# Fitting a helical minibinder to a Campylobacterales porin

The target, a porin family protein from Campylobacterales, posed a problem of shape and solvation. Its site combined β-strands, loops and an N-terminal helix, mixing nonpolar side chains with polar groups. A binder had to cover this uneven surface without stranding those polar groups away from water or a hydrogen-bond partner.

Target sequence: MKILKNTLASVLVLSTLASAGTFEQNGVKEGNNRVAATARLTSPDEGDENIQFIGQYGKFLTDDIEIMLDVFTHTQNAETIYMLGAGVNYYFAKTPTLTPYIGAQYYHSDYTATGDWDSNGMRTNIGAHKFLTENFAITPEAGALFIDFEDYRESYLNIYLTYFFD

Starting binder, with 78 residues and three helices: DSAESELKAEAAIILVNWSLEAAEEIEDPAKRKFIRNFLNALRDYYEGKLEAVRRGEIEDDIFDLFEFLREFFRKYLR

Structure prediction before any mutation:
Amino acid sequence: MKILKNTLASVLVLSTLASAGTFEQNGVKEGNNRVAATARLTSPDEGDENIQFIGQYGKFLTDDIEIMLDVFTHTQNAETIYMLGAGVNYYFAKTPTLTPYIGAQYYHSDYTATGDWDSNGMRTNIGAHKFLTENFAITPEAGALFIDFEDYRESYLNIYLTYFFD
Amino acid sequence: DSAESELKAEAAIILVNWSLEAAEEIEDPAKRKFIRNFLNALRDYYEGKLEAVRRGEIEDDIFDLFEFLREFFRKYLR
Repeated sequence: MKILKNTLASVLVLSTLASAGTFEQNGVKEGNNRVAATARLTSPDEGDENIQFIGQYGKFLTDDIEIMLDVFTHTQNAETIYMLGAGVNYYFAKTPTLTPYIGAQYYHSDYTATGDWDSNGMRTNIGAHKFLTENFAITPEAGALFIDFEDYRESYLNIYLTYFFD
Repeated sequence: DSAESELKAEAAIILVNWSLEAAEEIEDPAKRKFIRNFLNALRDYYEGKLEAVRRGEIEDDIFDLFEFLREFFRKYLR
């Protein structure tokens, strides 16, 4: 059940966020900036623990359209690999405390620990900022990643801590 | 692992249901209808995945979101 800790916590957090808020969000707005981060620590049955970090920066071009950058790192056995993504989020609806979005990103990975190769990929997702204050949110996001190296594909669920500023 | 895949699908369904609630605030009726149709289709997709995982038919359903998007837009771009 080691893998379930992160996923179960995500389901429980999603279930409890439905009751939030009497204020109006001030984050999803033309001109604003967004930063977000998440991390996962997993303990496989064998081998060292895995540590994954994702950091995001976004800029709102309009009230509905955000361009964004995404940095993913994976560390295991004292070795770190990086993926860099860039893309767009579209905010198709808004309530005072909930701003769902859909997004697509292009990724480039330069895995050079042992050689000269790289890979490219794309990610598509649906997510939502659930605001806890006017500028701070918890952000569940579900999606899929495709990387052209060996036709790798992955479905994912991430929960970000997200902050907005002008 | 099938337990993790089940929980991912359950979480995605909750997220889609939240999005459907937010979509009722869309003022433009045409946009609201399109977004609602898309979200309903997406919910059907994840519910199908959840049932398949529970039946043991799919242990790792990584691939299908891209195929769902392709088929949905293929259907609505005619």

All structures and binding effects described here were computed rather than measured. Each trial mutated the working design, meaning the best binder up to that point.

## Trial 1: L15->I

Binder L15, in helix 1, lay against target strand residues I126, G127, A128, P140 and E141. Changing it to isoleucine gave a predicted gain and was carried forward. I15 kept all these partners except A128, while binder W18 reached target K130 and binder F38 reached target I102. Branching closer to the backbone may have fitted this patch better.

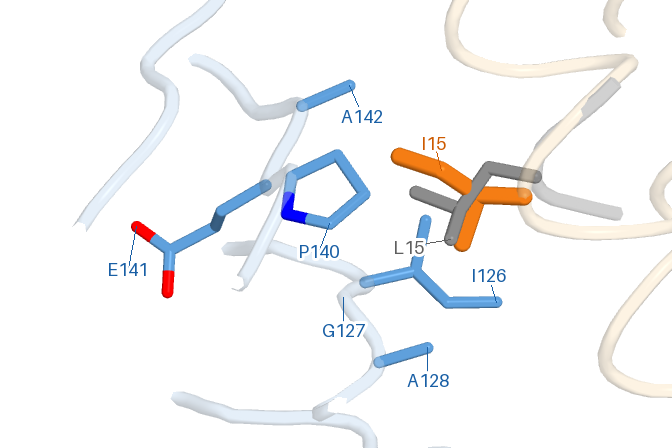
L15->I beside target I126, G127 and P140, with the old side chain gray, the new one orange and target residues blue. The close-ups each come from a single predicted structure, whose polar contacts are dashed; the discussion ignores those that don't recur across predictions.

## Trial 2: I62->H and F66->M

Binder loop residue I62 touched target R153, and F66 in helix 3 touched target M122 and T124. The pair of mutations was predicted to be tolerated, without benefit, and was not kept. H62 had no stable partner, whereas M66 added target F146, so opposing effects may have cancelled.

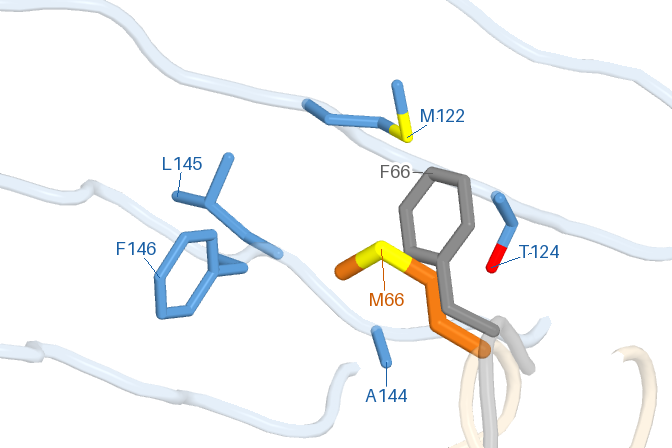
F66->M near target M122, T124 and F146, with the old binder superposed on the new pose.

## Trial 3: F66->W

Tryptophan replaced the phenylalanine resting on target M122 and T124. Predicted binding hardly changed, and F66 stayed. Of those partners W66 retained only M122, suggesting that the larger ring found no additional surface to cover.

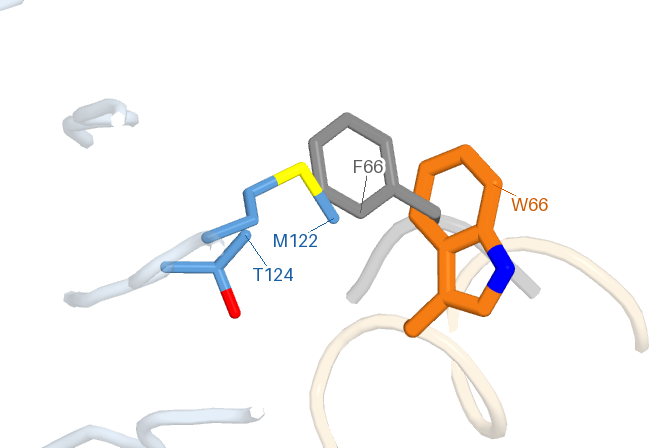
F66->W beside target M122 and T124.

## Trial 4: E25->Y and D61->Y

In helix 1, E25 touched target T95, while binder loop residue D61 made a backbone hydrogen bond to target S155. Together the tyrosines were predicted to strengthen binding, and both entered the working design.

Y25 covered target T95 and P96, Y61 preserved the backbone bond, and binder F63 gained its own to S155. Aromatic rings often pack well against proline, a plausible contribution here, but neither mutation was tested alone.

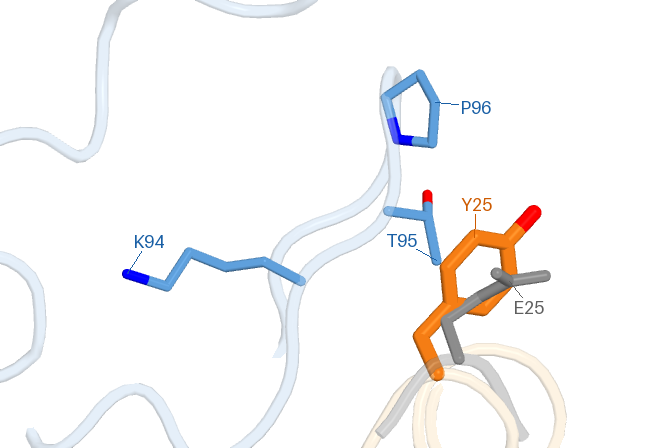
E25->Y alongside target K94, T95 and P96.

## Trial 5: I15->M

Binder I15, seated on target I126, G127, P140 and E141, became methionine. The result was a predicted loss, so isoleucine remained. M15 added target A142, but contacts elsewhere disappeared, including the hydrogen bond from binder Y61 to target S155. The longer chain may have shifted the binder at the expense of other interactions.

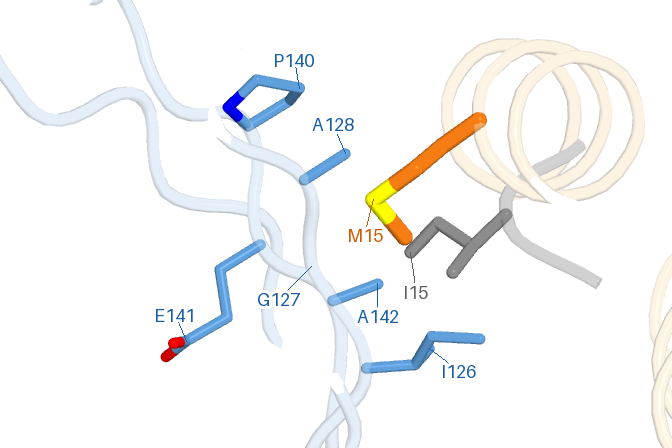
I15->M among target I126, P140 and A142.

## Trial 6: I15->N

Asparagine was next placed where I15 met target I126, G127, P140 and E141. This was predicted to be severely damaging and was discarded. N15 hydrogen-bonded to the backbone of target P140 but lost the other partners. That bond probably could not repay the lost packing and the cost of removing water from an amide.

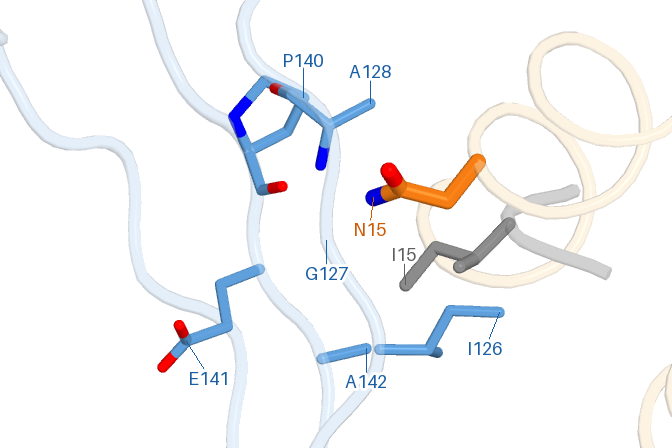
I15->N near target I126, G127 and P140.

## Trial 7: A11->G

The methyl group of A11, in helix 1, rested on target L157. Removing it was predicted to be advantageous, and glycine was adopted. G11 only grazed L157, but binder K8 now reached that residue and binder I15 reached target A142. Although glycine usually destabilizes helices, here it may have let the helix settle closer.

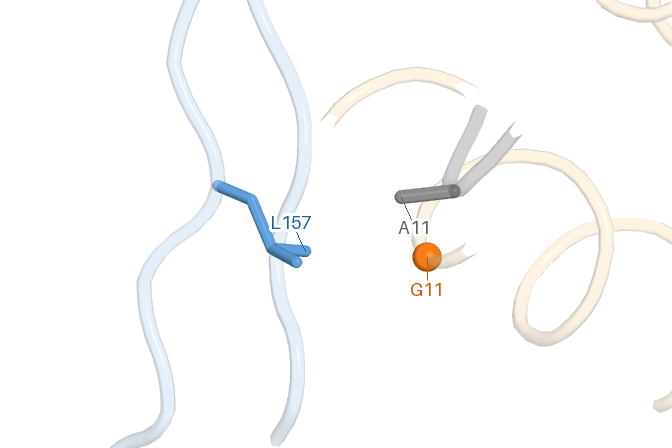
A11->G opposite target L157.

## Trial 8: L65->Y

Near the beginning of helix 3, L65 contacted target T124. Tyrosine was predicted to be roughly neutral and was not retained. It touched the same threonine, so its ring and hydroxyl apparently added little.

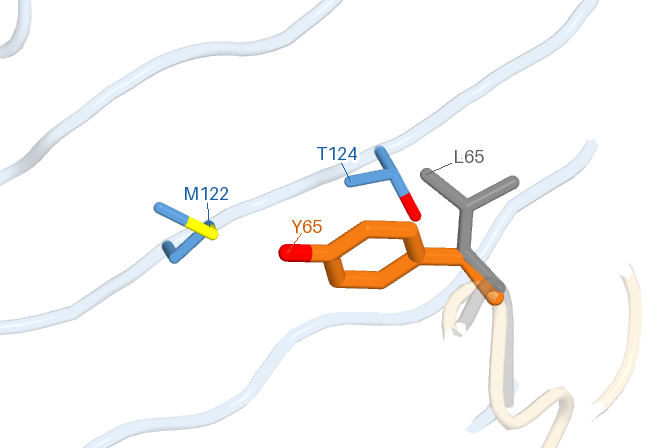
L65->Y next to target M122 and T124.

## Trial 9: L7->V

Binder L7, in helix 1, leaned on L4, K5 and L8 of the target's helix. Shortening it to valine brought no clear predicted gain or loss, leaving the working design unchanged. V7 touched only target K5, which suggested that the other contacts contributed little.

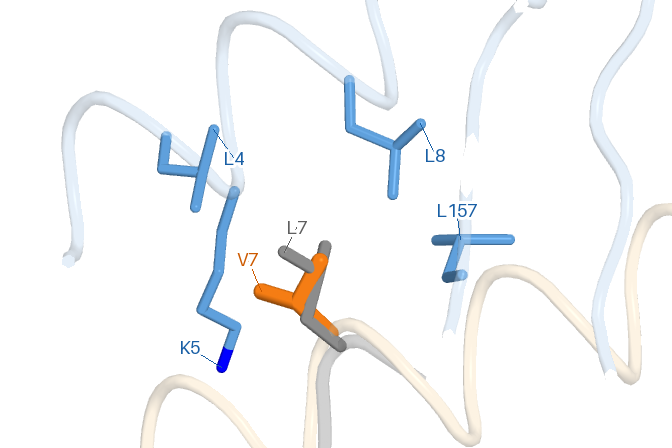
L7->V facing target L4, K5 and L8.

## Trial 10: L7->P and I15->Y

This trial changed both L7, which met target L4, K5 and L8, and I15, which sat on the target patch around G127 and P140. A large predicted loss followed, and neither mutation was kept.

P7 lost target L8. Y15 hydrogen-bonded to the backbone of target Y101 and touched A128, but left P140, E141 and A142. Proline may have distorted helix 1, and tyrosine may have been too bulky; their effects could not be separated.

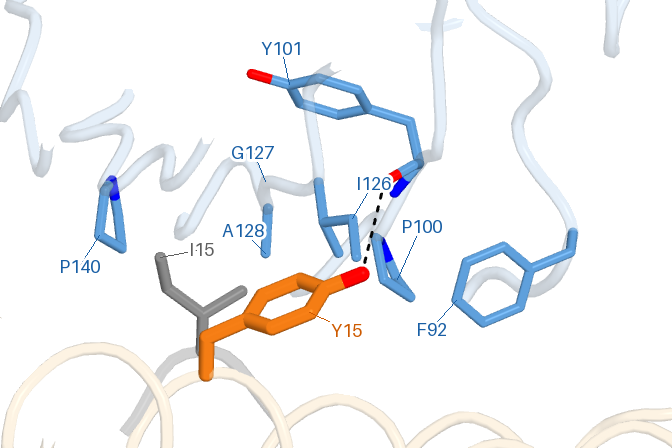
I15->Y amid target Y101, I126, A128 and P140.

## Trial 11: A22->L

Binder A22, in helix 1, sat against target P100. Leucine was predicted to weaken binding greatly, so alanine stayed. L22 added target T95 and L98, but binder I15, Y25 and I26 lost target A142, P96 and A93, respectively. The extra bulk probably wedged the surfaces apart.

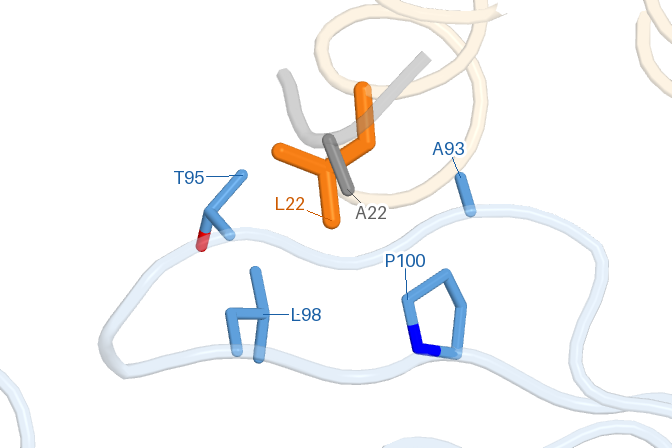
A22->L against target T95, L98 and P100.

## Trial 12: I14->F and A23->F

Phenylalanines replaced two helix 1 residues: I14, which touched target L12, and A23, which brushed target A93. The combination was predicted to be highly damaging and was dropped. F14 switched to target V11, F23 found no consistent partner, and binder K8 lost target L157. The rings may have disturbed the binder's seating, though the contacts did not reveal which mattered more.

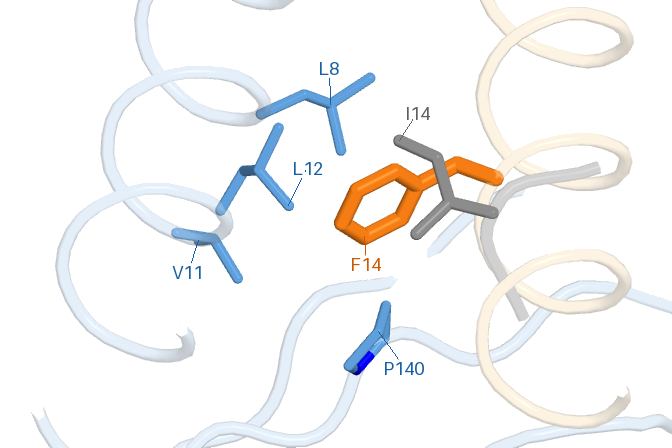
I14->F near target L8, V11 and L12.

## Trial 13: I14->Y

Binder I14, the neighbour of target L12, was now mutated alone. Tyrosine was predicted to be tolerated but offered no advantage, and isoleucine remained. Y14 still touched L12. Room for an aromatic ring here cast suspicion on A23->F in the previous trial, without proving it responsible.

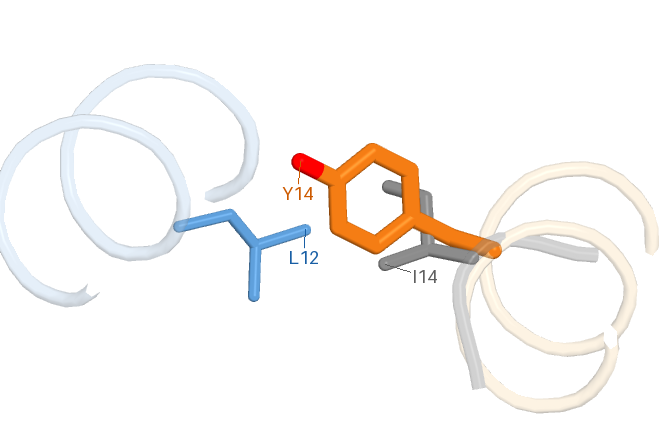
I14->Y beside target L12.

## Trial 14: I15->K

Lysine replaced the isoleucine covering target I126, G127, P140, E141 and A142. The predicted loss was large, and I15 was retained. No reliable binding arrangement emerged, so new contacts could not be assigned. Burying a long, charged side chain on this largely nonpolar patch was probably costly, even with target E141 nearby.

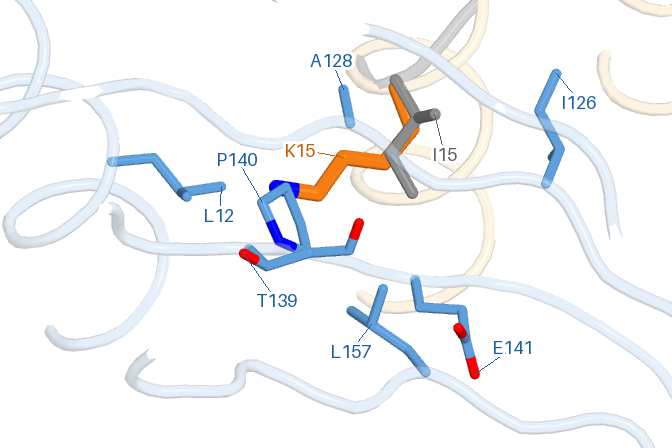
I15->K near target I126, P140 and E141, with the variant superposed on the earlier design's pose.

## Trial 15: S19->F

The small S19 of helix 1 nestled against target F92 and P100. Phenylalanine was predicted to weaken binding sharply and was rejected. The variant could not be placed on the target with confidence, but a likely explanation was that the ring exceeded the available space.

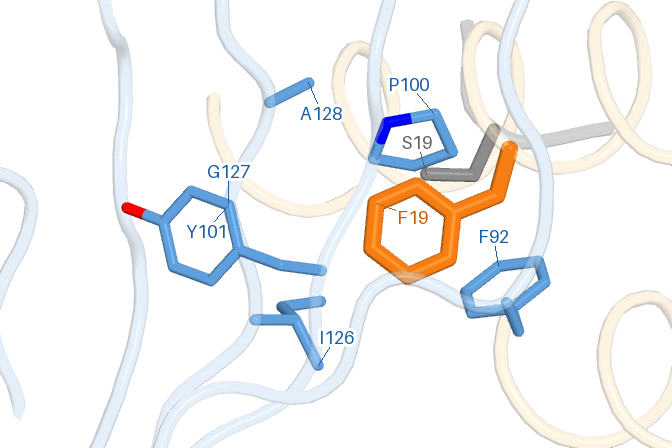
S19->F near target F92 and P100.

## Trial 16: L65->P

Binder L65, still touching target T124, became proline. This produced a predicted gain and joined the working design. P65 kept T124 and added target F146. Proline is often accommodated in a helix's first turn, where it may have stiffened the backbone while offering its ring to the aromatic neighbour.

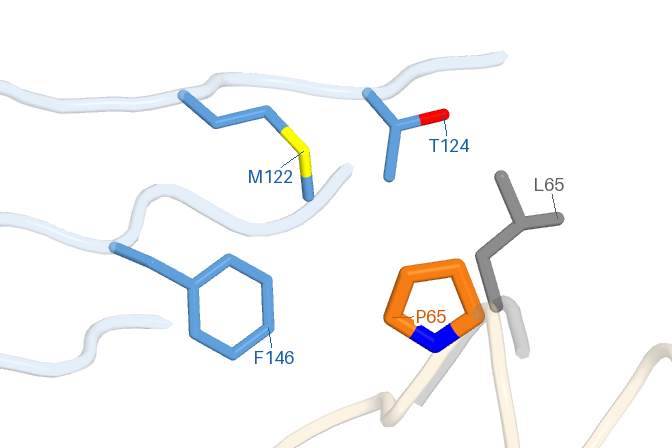
L65->P beside target T124 and F146.

## Trial 17: G11->T

Binder G11 made only glancing contact with target L8 and L157. Threonine was predicted to be damaging, so glycine stayed. T11 pressed on L157, but binder I15 lost target A142, and binder K31 lost its hydrogen bond to the backbone of target F92. As with alanine, a side chain here seemed to hold the helix away.

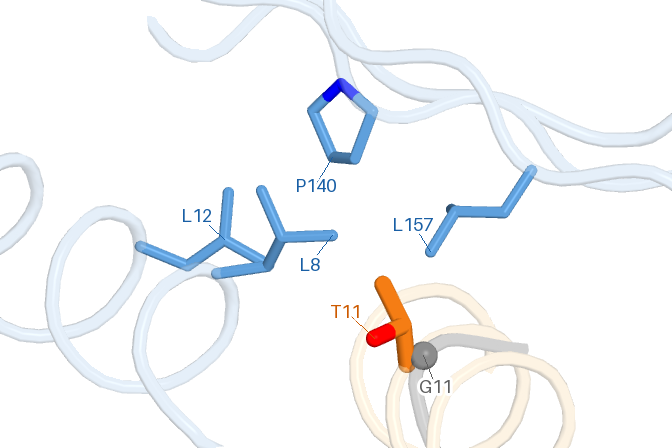
G11->T facing target L8, L12 and L157.

## The resulting design

The best design came from trial 16 and combined A11->G, L15->I, E25->Y, D61->Y and L65->P. It showed a large predicted gain over the start, with a confidently modelled interface.

Final sequence: DSAESELKAEGAIIIVNWSLEAAEYIEDPAKRKFIRNFLNALRDYYEGKLEAVRRGEIEDYIFDPFEFLREFFRKYLR

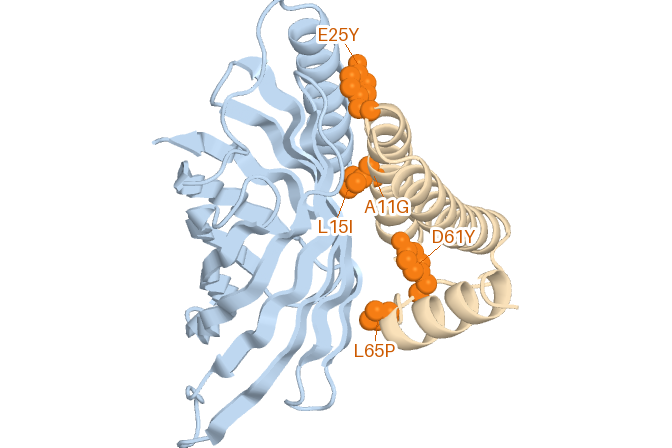
The final complex, with the target pale blue, the binder pale orange and side chains differing from the start as orange spheres.

## What the predictions favored

Helix 1 carried much of the modelled interface. At binder position 15, the predictions favored compact, nonpolar isoleucine over leucine or methionine, and strongly over asparagine or lysine. Nearby, binder W18 spanned target L12, L98, K130 and P140. Small residues were preferred along the same face: glycine at 11, serine at 19 and alanine at 22.

Around this core, the predictions favored the tyrosine pair at binder positions 25 and 61, and proline at 65. Binder K8, Y61 and F63 hydrogen-bonded to target S155. Helix 2, which was never mutated, supplied hydrogen bonds through K31 and covered target F92 and I126 with aliphatic side chains. Binder positions 7, 14 and 66 each accepted an alternative hydrophobic or aromatic residue without predicted benefit.

The changes to avoid, according to these predictions, were polarity or charge at binder position 15 and added bulk at 11, 19 or 22. A larger side chain could touch more of the target and still weaken predicted binding, apparently by pulling its neighbours out of contact.